Designing a minibinder for a TfoX C-terminal domain

How can a small helical protein grip a surface where acidic side chains lie among hydrophobic ones? Covering nonpolar atoms is favorable, but stripping water from the charges beside them has a cost. The target here is a TfoX C-terminal domain-containing protein from a Bacteroidales bacterium. All structures and effects on binding are computed predictions, not measurements.

Target sequence: MEDDLTEVLNIGKETARKLNEVGIDSFETLVHLGTEQVFKKLKSKDPNTCINLLYSVEGAIEGIKWNQISKERKLELTEFFRNNS

Starting binder: QQQQQSSAAAEMRALARRIRALIAWLIRKLKKRRRRRGGGGFDPEDLIEFMRLIRLMLEMIKELLKMIKKQQ

Modelled complex:
């Protein structure tokens, strides 16, 4: 079965390309690493990686639209972003 | 001691979230496959991918169990 990241909610061709550039080419790997580790890899490759991409990765992993991420989880991610910018 | 327990609890919650996400992904793949095939069965390639996802899930559950045992 041929699954690529563009079939995942919130992940378009541009985001999929960025993930491929850091060695992430499957949903299995995305979930195995988790949102924070994936973002660190993306930020290391592109220092301009924004908080919207962090939310998109989390939404993709959770299987929901990025604007439906829980308030508690968004606060965790926002604090993570500030500590890793 | 309190700080270490809090950090371990956060790690366990994060791992549990990832396990739940993998389960949700499996369910979505099954629903997507049913929609395309009109409720047909699995072909061998789908079964191989399904087995791969289950194996990953089991490894993550084992890690969670190790973390729980360390808290005891």
């Amino acid at each position: 079965m041929e699954d690529d990241l563009t079939e995942v909610l919130n992940i378009g061709k541009e985001t999929a390309r960025k993930l491929n550039e850091v060695g992430i080419d499957s949903f299995e790997t995305l979930v195995h690493l988790g949102t924070e580790q994936v973002f660190k890899k993306l930020k290391s490759k592109d220092p301009n990686t924004c908080i919207n991409l962090l939310y998109s990765v989390e939404g993709a992993i959770e299987g929901i639209k990025w604007n439906q991420i829980s308030k508690e989880r968004k606060l965790e991610l926002t604090e993570f972003f500030r500590n890793n910018s | 001691q309190q700080q270490q327990q809090s950090s371990a609890a956060a790690e366990m919650r994060a791992l549990a979230r990832r396990i739940r996400a993998l389960i949700a992904w499996l369910i979505r793949k099954l629903k997507k496959r049913r929609r395309r095939r009109g409720g047909g069965g699995f072909d061998p390639e789908d079964l191989i991918e399904f087995m791969r996802l289950i194996r990953l899930m089991l490894e993550m559950i084992k890690e969670l169990l190790k973390m729980i045992k360390k808290q005891q």

The starting binder has two helices and no reliable placement on the target. Mutations always refer to the binder, and each variant is built from and compared with the best design so far.

1. Problem: What does K29V/R52H/L53I/L56V do? Solution: It is predicted to be tolerated, with no real gain. Binder helix 1 loses a lysine, while helix 2 loses an arginine and trades two leucines for beta-branched residues. The binder still has no dependable position, and the starting design stays.

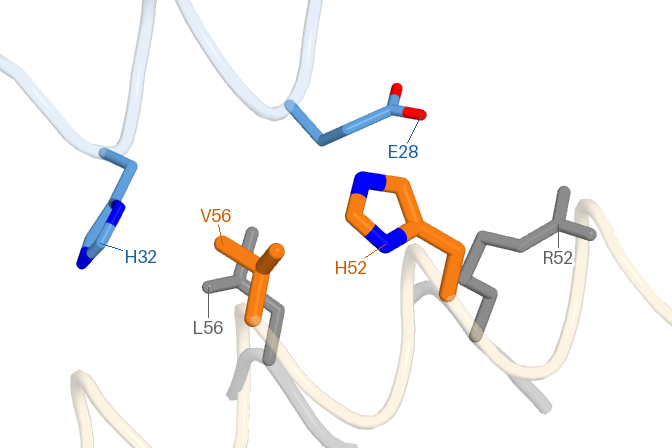
Binder mutations L56V and R52H are shown with target E28 and H32, with old side chains gray, new ones orange and target residues blue. Each close-up shows one of several predicted models, with close polar atoms joined by dashes; the text counts only contacts that most of the models share.

2. Problem: How does R18N/K32F/R52F/L56A fare? Solution: It comes out behind in the prediction and is dropped. Three positive charges disappear and each helix gains a phenylalanine, but with neither design reliably docked, contacts cannot explain the decline.

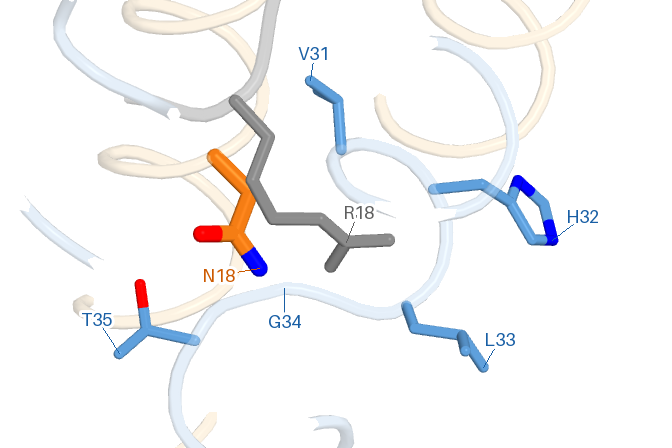
Binder mutation R18N is shown with target V31, H32, L33, G34 and T35.

3. Problem: What follows from A21V/E45F/L53K? Solution: The set is predicted to be damaging and is not kept. Helix 1 gains a little hydrophobic bulk and helix 2 becomes more positive. The placement remains uncertain, as does the cause.

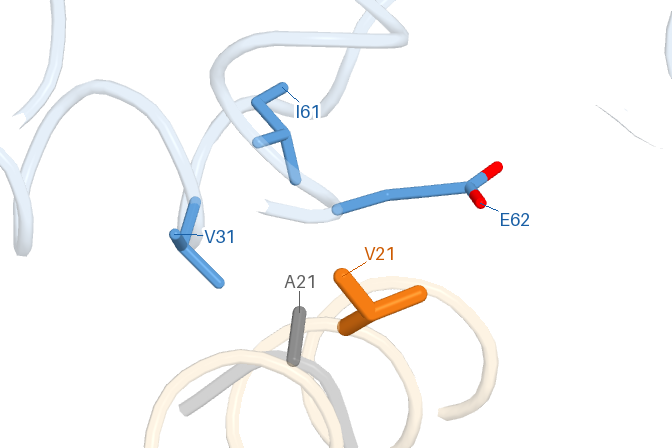
Binder mutation A21V is shown with target V31, I61 and E62.

4. Problem: How does R18Q/A21R/K32F/E45D compare? Solution: The prediction puts it behind the start, which stays. In effect an arginine moves one turn along helix 1, a lysine turns aromatic and a helix 2 acid shortens. No trustworthy interface emerges to interpret.

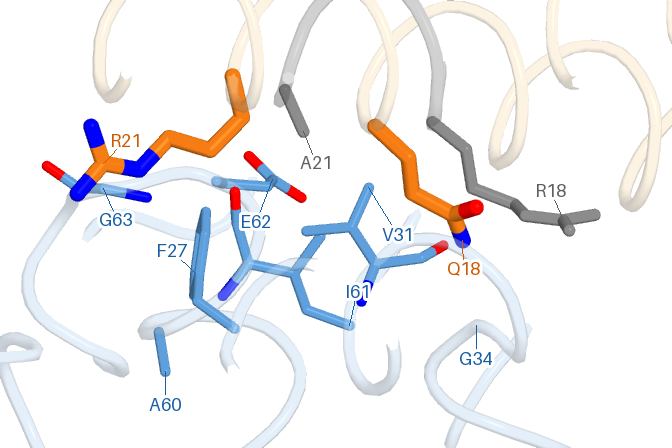
Binder mutations A21R and R18Q are shown with target F27, V31, G34, A60, I61, E62 and G63.

5. Problem: What is the effect of R18I/A21I/K32R/M60Y? Solution: It is predicted to be damaging and is discarded. Isoleucines on neighboring turns make helix 1 more hydrophobic, yet the binder finds no definite position, so no single mutation can be blamed.

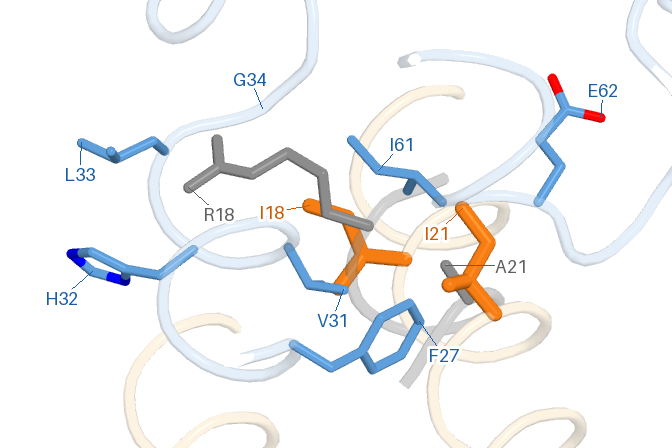
Binder mutations A21I and R18I are shown with target F27, V31, H32, L33, G34, I61 and E62.

6. Problem: Where does A14D/A21I/R52K/L56M land? Solution: It comes out far ahead in the prediction and becomes the best design so far. The binder now docks in a defined way. On helix 1, I21 rests against the target's hydrophobic F27, V31 and I61, and D14 forms a salt bridge with target R73, despite lying near the target's like-charged E36. On helix 2, flexible M56 lies against target E28 and H32, while K52 has no lasting partner. Nonpolar packing plus a charge pair plausibly fixes the orientation. A21I was also in variant 5, so it does not guarantee a gain.

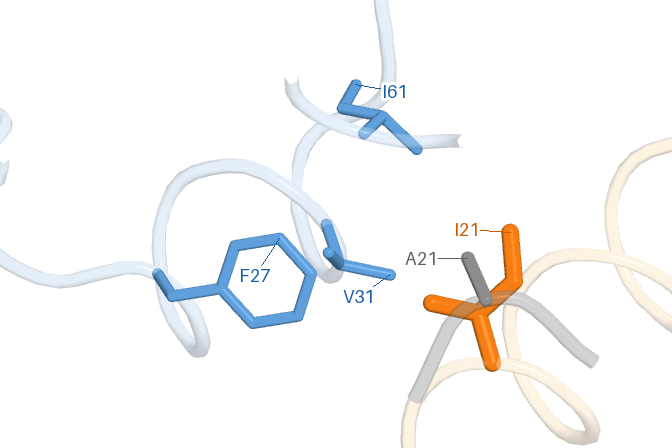
Binder mutation A21I is shown with target F27, V31 and I61.

7. Problem: What happens with W25F/L53I/M57L? Solution: The set is predicted to be advantageous and is carried forward. Binder F25 keeps the tryptophan's contact with target F27 but gives up its packing and hydrogen bond with target E28. Binder I53 touches E28 as leucine did, and L57 makes no persistent contact. Meanwhile, binder K52 gains a salt bridge with E28, so the smaller ring may free that acid for a charged partner.

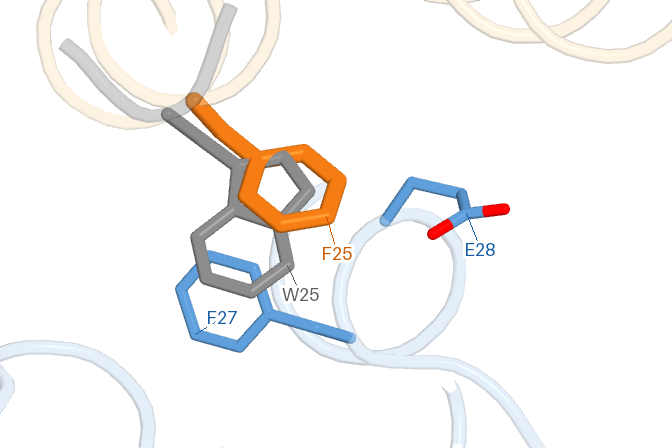
Binder mutation W25F is shown with target F27 and E28.

8. Problem: How does R17Y/F25I/K32N/E59T perform? Solution: It falls far behind in the prediction and is dropped. Binder R17 had paired with target E58 and E62, F25 had met target F27, and E59 had hydrogen-bonded to target H32; only K32 was unengaged. The docking now becomes uncertain. Neutral tyrosine cannot replace those salt bridges, which is one likely contributor.

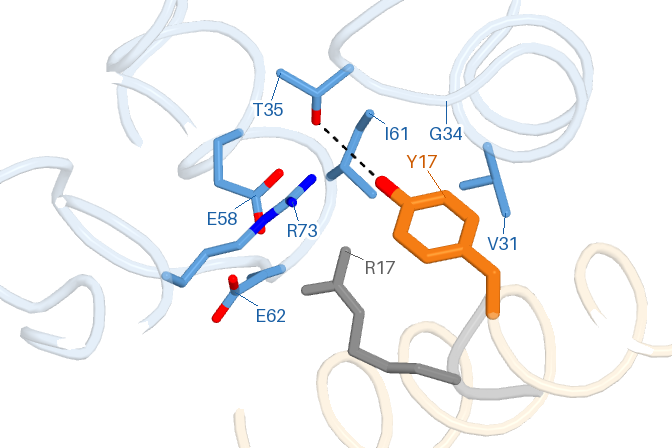
Binder mutation R17Y is shown with target V31, G34, T35, E58, I61, E62 and R73.

9. Problem: What does A10N/R18K/K29R/I53R bring? Solution: It is predicted to be severely damaging and is set aside. Binder A10 only grazed target E76 and K29 had no stable partner, so the other two positions seem likelier causes of the lost placement. Binder R18 hydrogen-bonded to the backbone of target V31 and H32, which lysine may not reproduce despite its equal charge. At binder position 53, arginine may fit against target E28 less snugly than isoleucine.

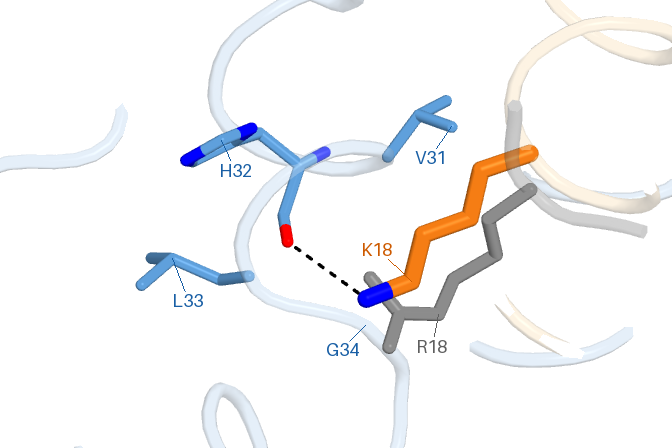
Binder mutation R18K is shown with target V31, H32, L33 and G34.

10. Problem: What comes of R13Y/M56E? Solution: The pair comes out far behind in the prediction and is rejected. Binder R13 only brushed target E72 and E76, whereas M56 lay across target E28, T29 and H32. A glutamate there would face the negative E28, which may explain why no clear binding mode remains, although R13Y could contribute.

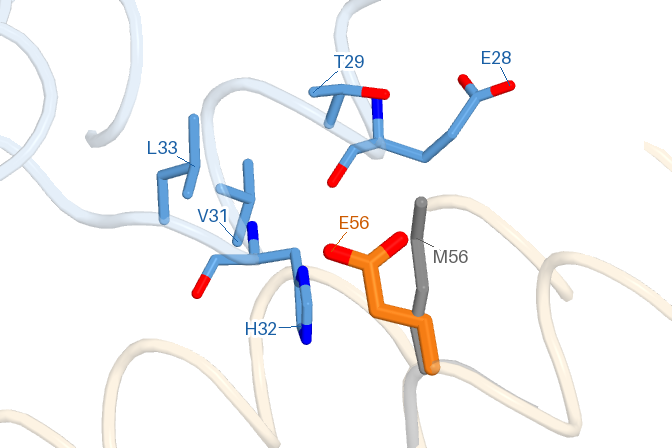
Binder mutation M56E is overlaid on the earlier design's pose, with target E28, T29, V31, H32 and L33.

11. Problem: How does R37N/E49L compare? Solution: It comes out ahead in the prediction, and both mutations are kept. Binder position 37 has no regular partner before or after. On helix 2, E49 had none either, while L49 lightly touches target D3 and E28. Removing a negative charge near these acids may matter more than the slight new contact.

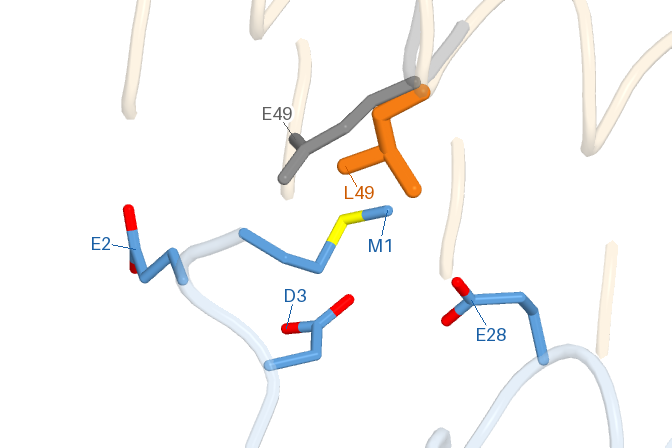
Binder mutation E49L is shown with target M1, E2, D3 and E28.

12. Problem: What does A8I/E11Q change? Solution: It finishes about level in the prediction and is not adopted. Both positions lie early in helix 1 and engage the target in neither form. A salt bridge from binder K29 to target D3 disappears without evident cost.

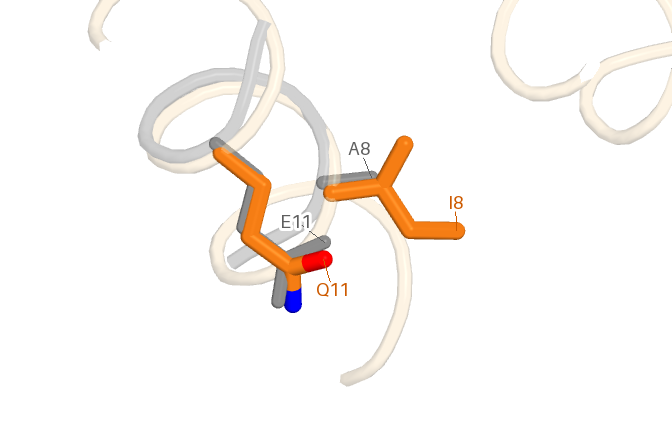
Binder mutations A8I and E11Q are shown, with no target residue near enough to draw.

13. Problem: What results from R13Y/K52R/I53E/M56N? Solution: The combination is predicted to be highly damaging and is discarded. In the best design so far, binder R13 forms salt bridges with target E72 and E76, K52 bonds to target S26 and E28, and I53 and M56 also rest on E28. The variant has no reliable placement. Losing R13's charge and putting an acid beside target E28 are both plausible reasons.

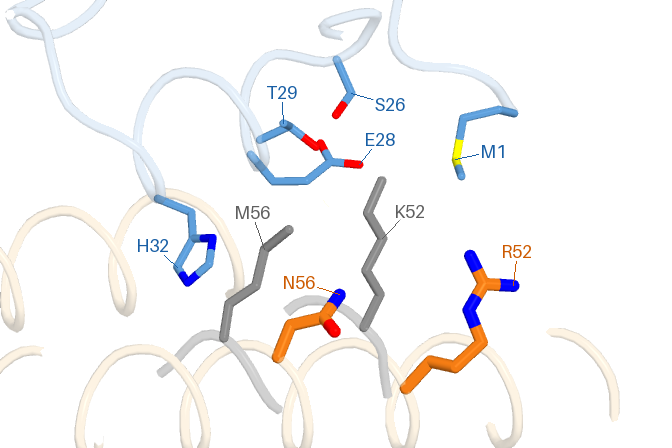
Binder mutations K52R and M56N are overlaid on the earlier design's pose, with target M1, S26, E28, T29 and H32.

14. Problem: How does R13Q/L22A/K32F/M56Q fare? Solution: The prediction places it far behind, so it is dropped. It removes the charges that paired binder R13 with target E72 and E76, and binder K32 with target E2. Alanine is much shorter than L22, which lay against target E28 and V31, and glutamine makes position 56 polar. Any of these could account for the unsettled docking.

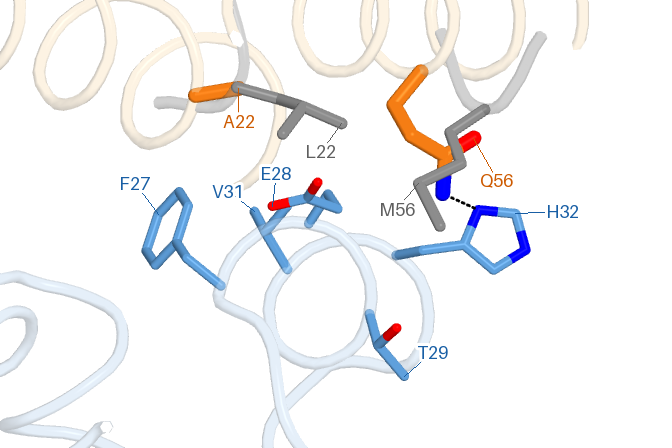
Binder mutations M56Q and L22A are shown with target F27, E28, T29, V31 and H32.

15. Problem: What is the effect of R18N/I21V/K29L/R33N? Solution: It is predicted to be strongly damaging and is not kept. Binder K29 and R33 forfeit salt bridges to target D3 and E2, respectively, and the complex becomes ill-defined. Asparagine may be too short for R18's bonds to the target backbone, and valine probably covers target F27, V31 and I61 less fully than I21.

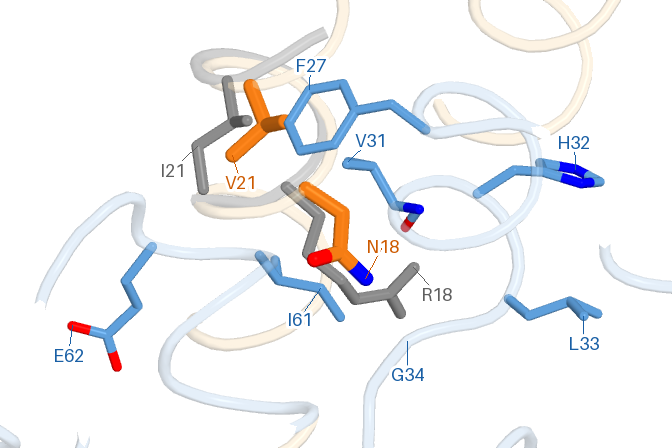
Binder mutations I21V and R18N are overlaid on the earlier design's pose, with target F27, V31, H32, L33, G34, I61 and E62.

16. Problem: Where does L30I/R33A/R34M/M67L land? Solution: It is predicted to be advantageous and becomes the best design so far. Binder position 33 loses its salt bridge with target E2, and the other three positions have no lasting contact before or after. The contacts do not explain the gain, but that bridge appears dispensable.

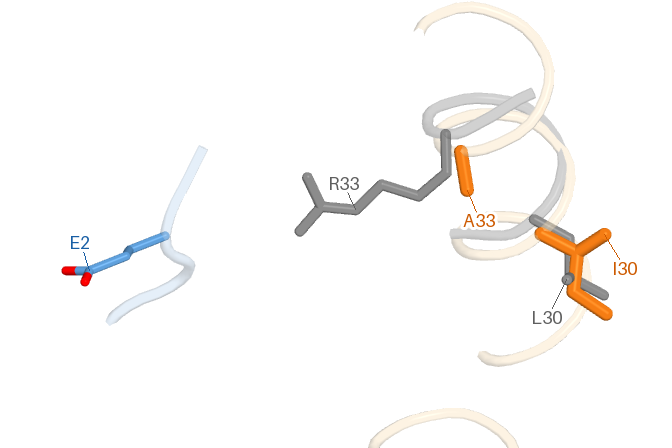
Binder mutations R33A and L30I are shown with target E2.

17. Problem: What happens with K52P/M60I? Solution: It comes out far behind in the prediction and is rejected. Binder I60 meets target H32 as methionine did. P52, however, only skims target E28, losing the lysine's packing and salt bridge, and binder K29 lets go of target D3. Proline lacks a backbone NH and may also distort helix 2, making it the likelier cause.

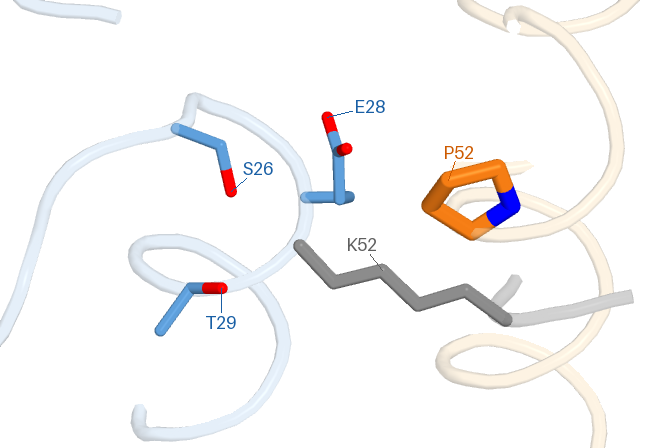
Binder mutation K52P is shown with target S26, E28 and T29.

The best design overall is variant 16, which accumulates the mutations of variants 6, 7, 11 and 16. It comes out far ahead of the start in the prediction, with a confidently modelled interface.

Final binder: QQQQQSSAAAEMRDLARRIRILIAFLIRKIKKAMRRNGGGGFDPEDLILFMKIIRMLLEMIKELLKLIKKQQ

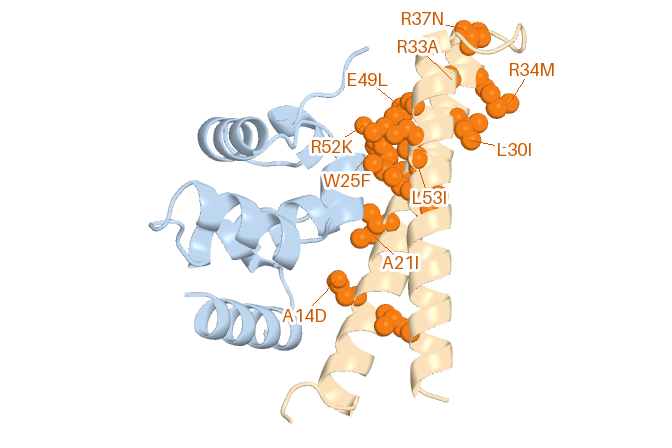
The final complex is shown with the target pale blue, the binder pale orange and side chains that differ from the start as orange spheres.

For this target, the predictions favor a hydrophobic center bordered by matched charges. On binder helix 1, I21, L22 and F25 together cover target F27, V31 and I61. Around them, binder R13 pairs with target E76, R17 with target E58 and E62, and D14 with target R73, while R18 hydrogen-bonds to the target backbone at V31 and H32. On helix 2, they favor positive K52 and nonpolar I53 against target E28, with M56 reaching across to target H32, which binder E59 and M60 also engage. Outlying salt bridges to target E2 and D3 seem less important.

Because mutations came in groups, single-position rules are inferences. Even so, the predictions argue against acids facing target E28, polar residues at binder position 56, smaller side chains in the hydrophobic center, proline within helix 2, and replacing the binder's arginines at 13, 17 and 18.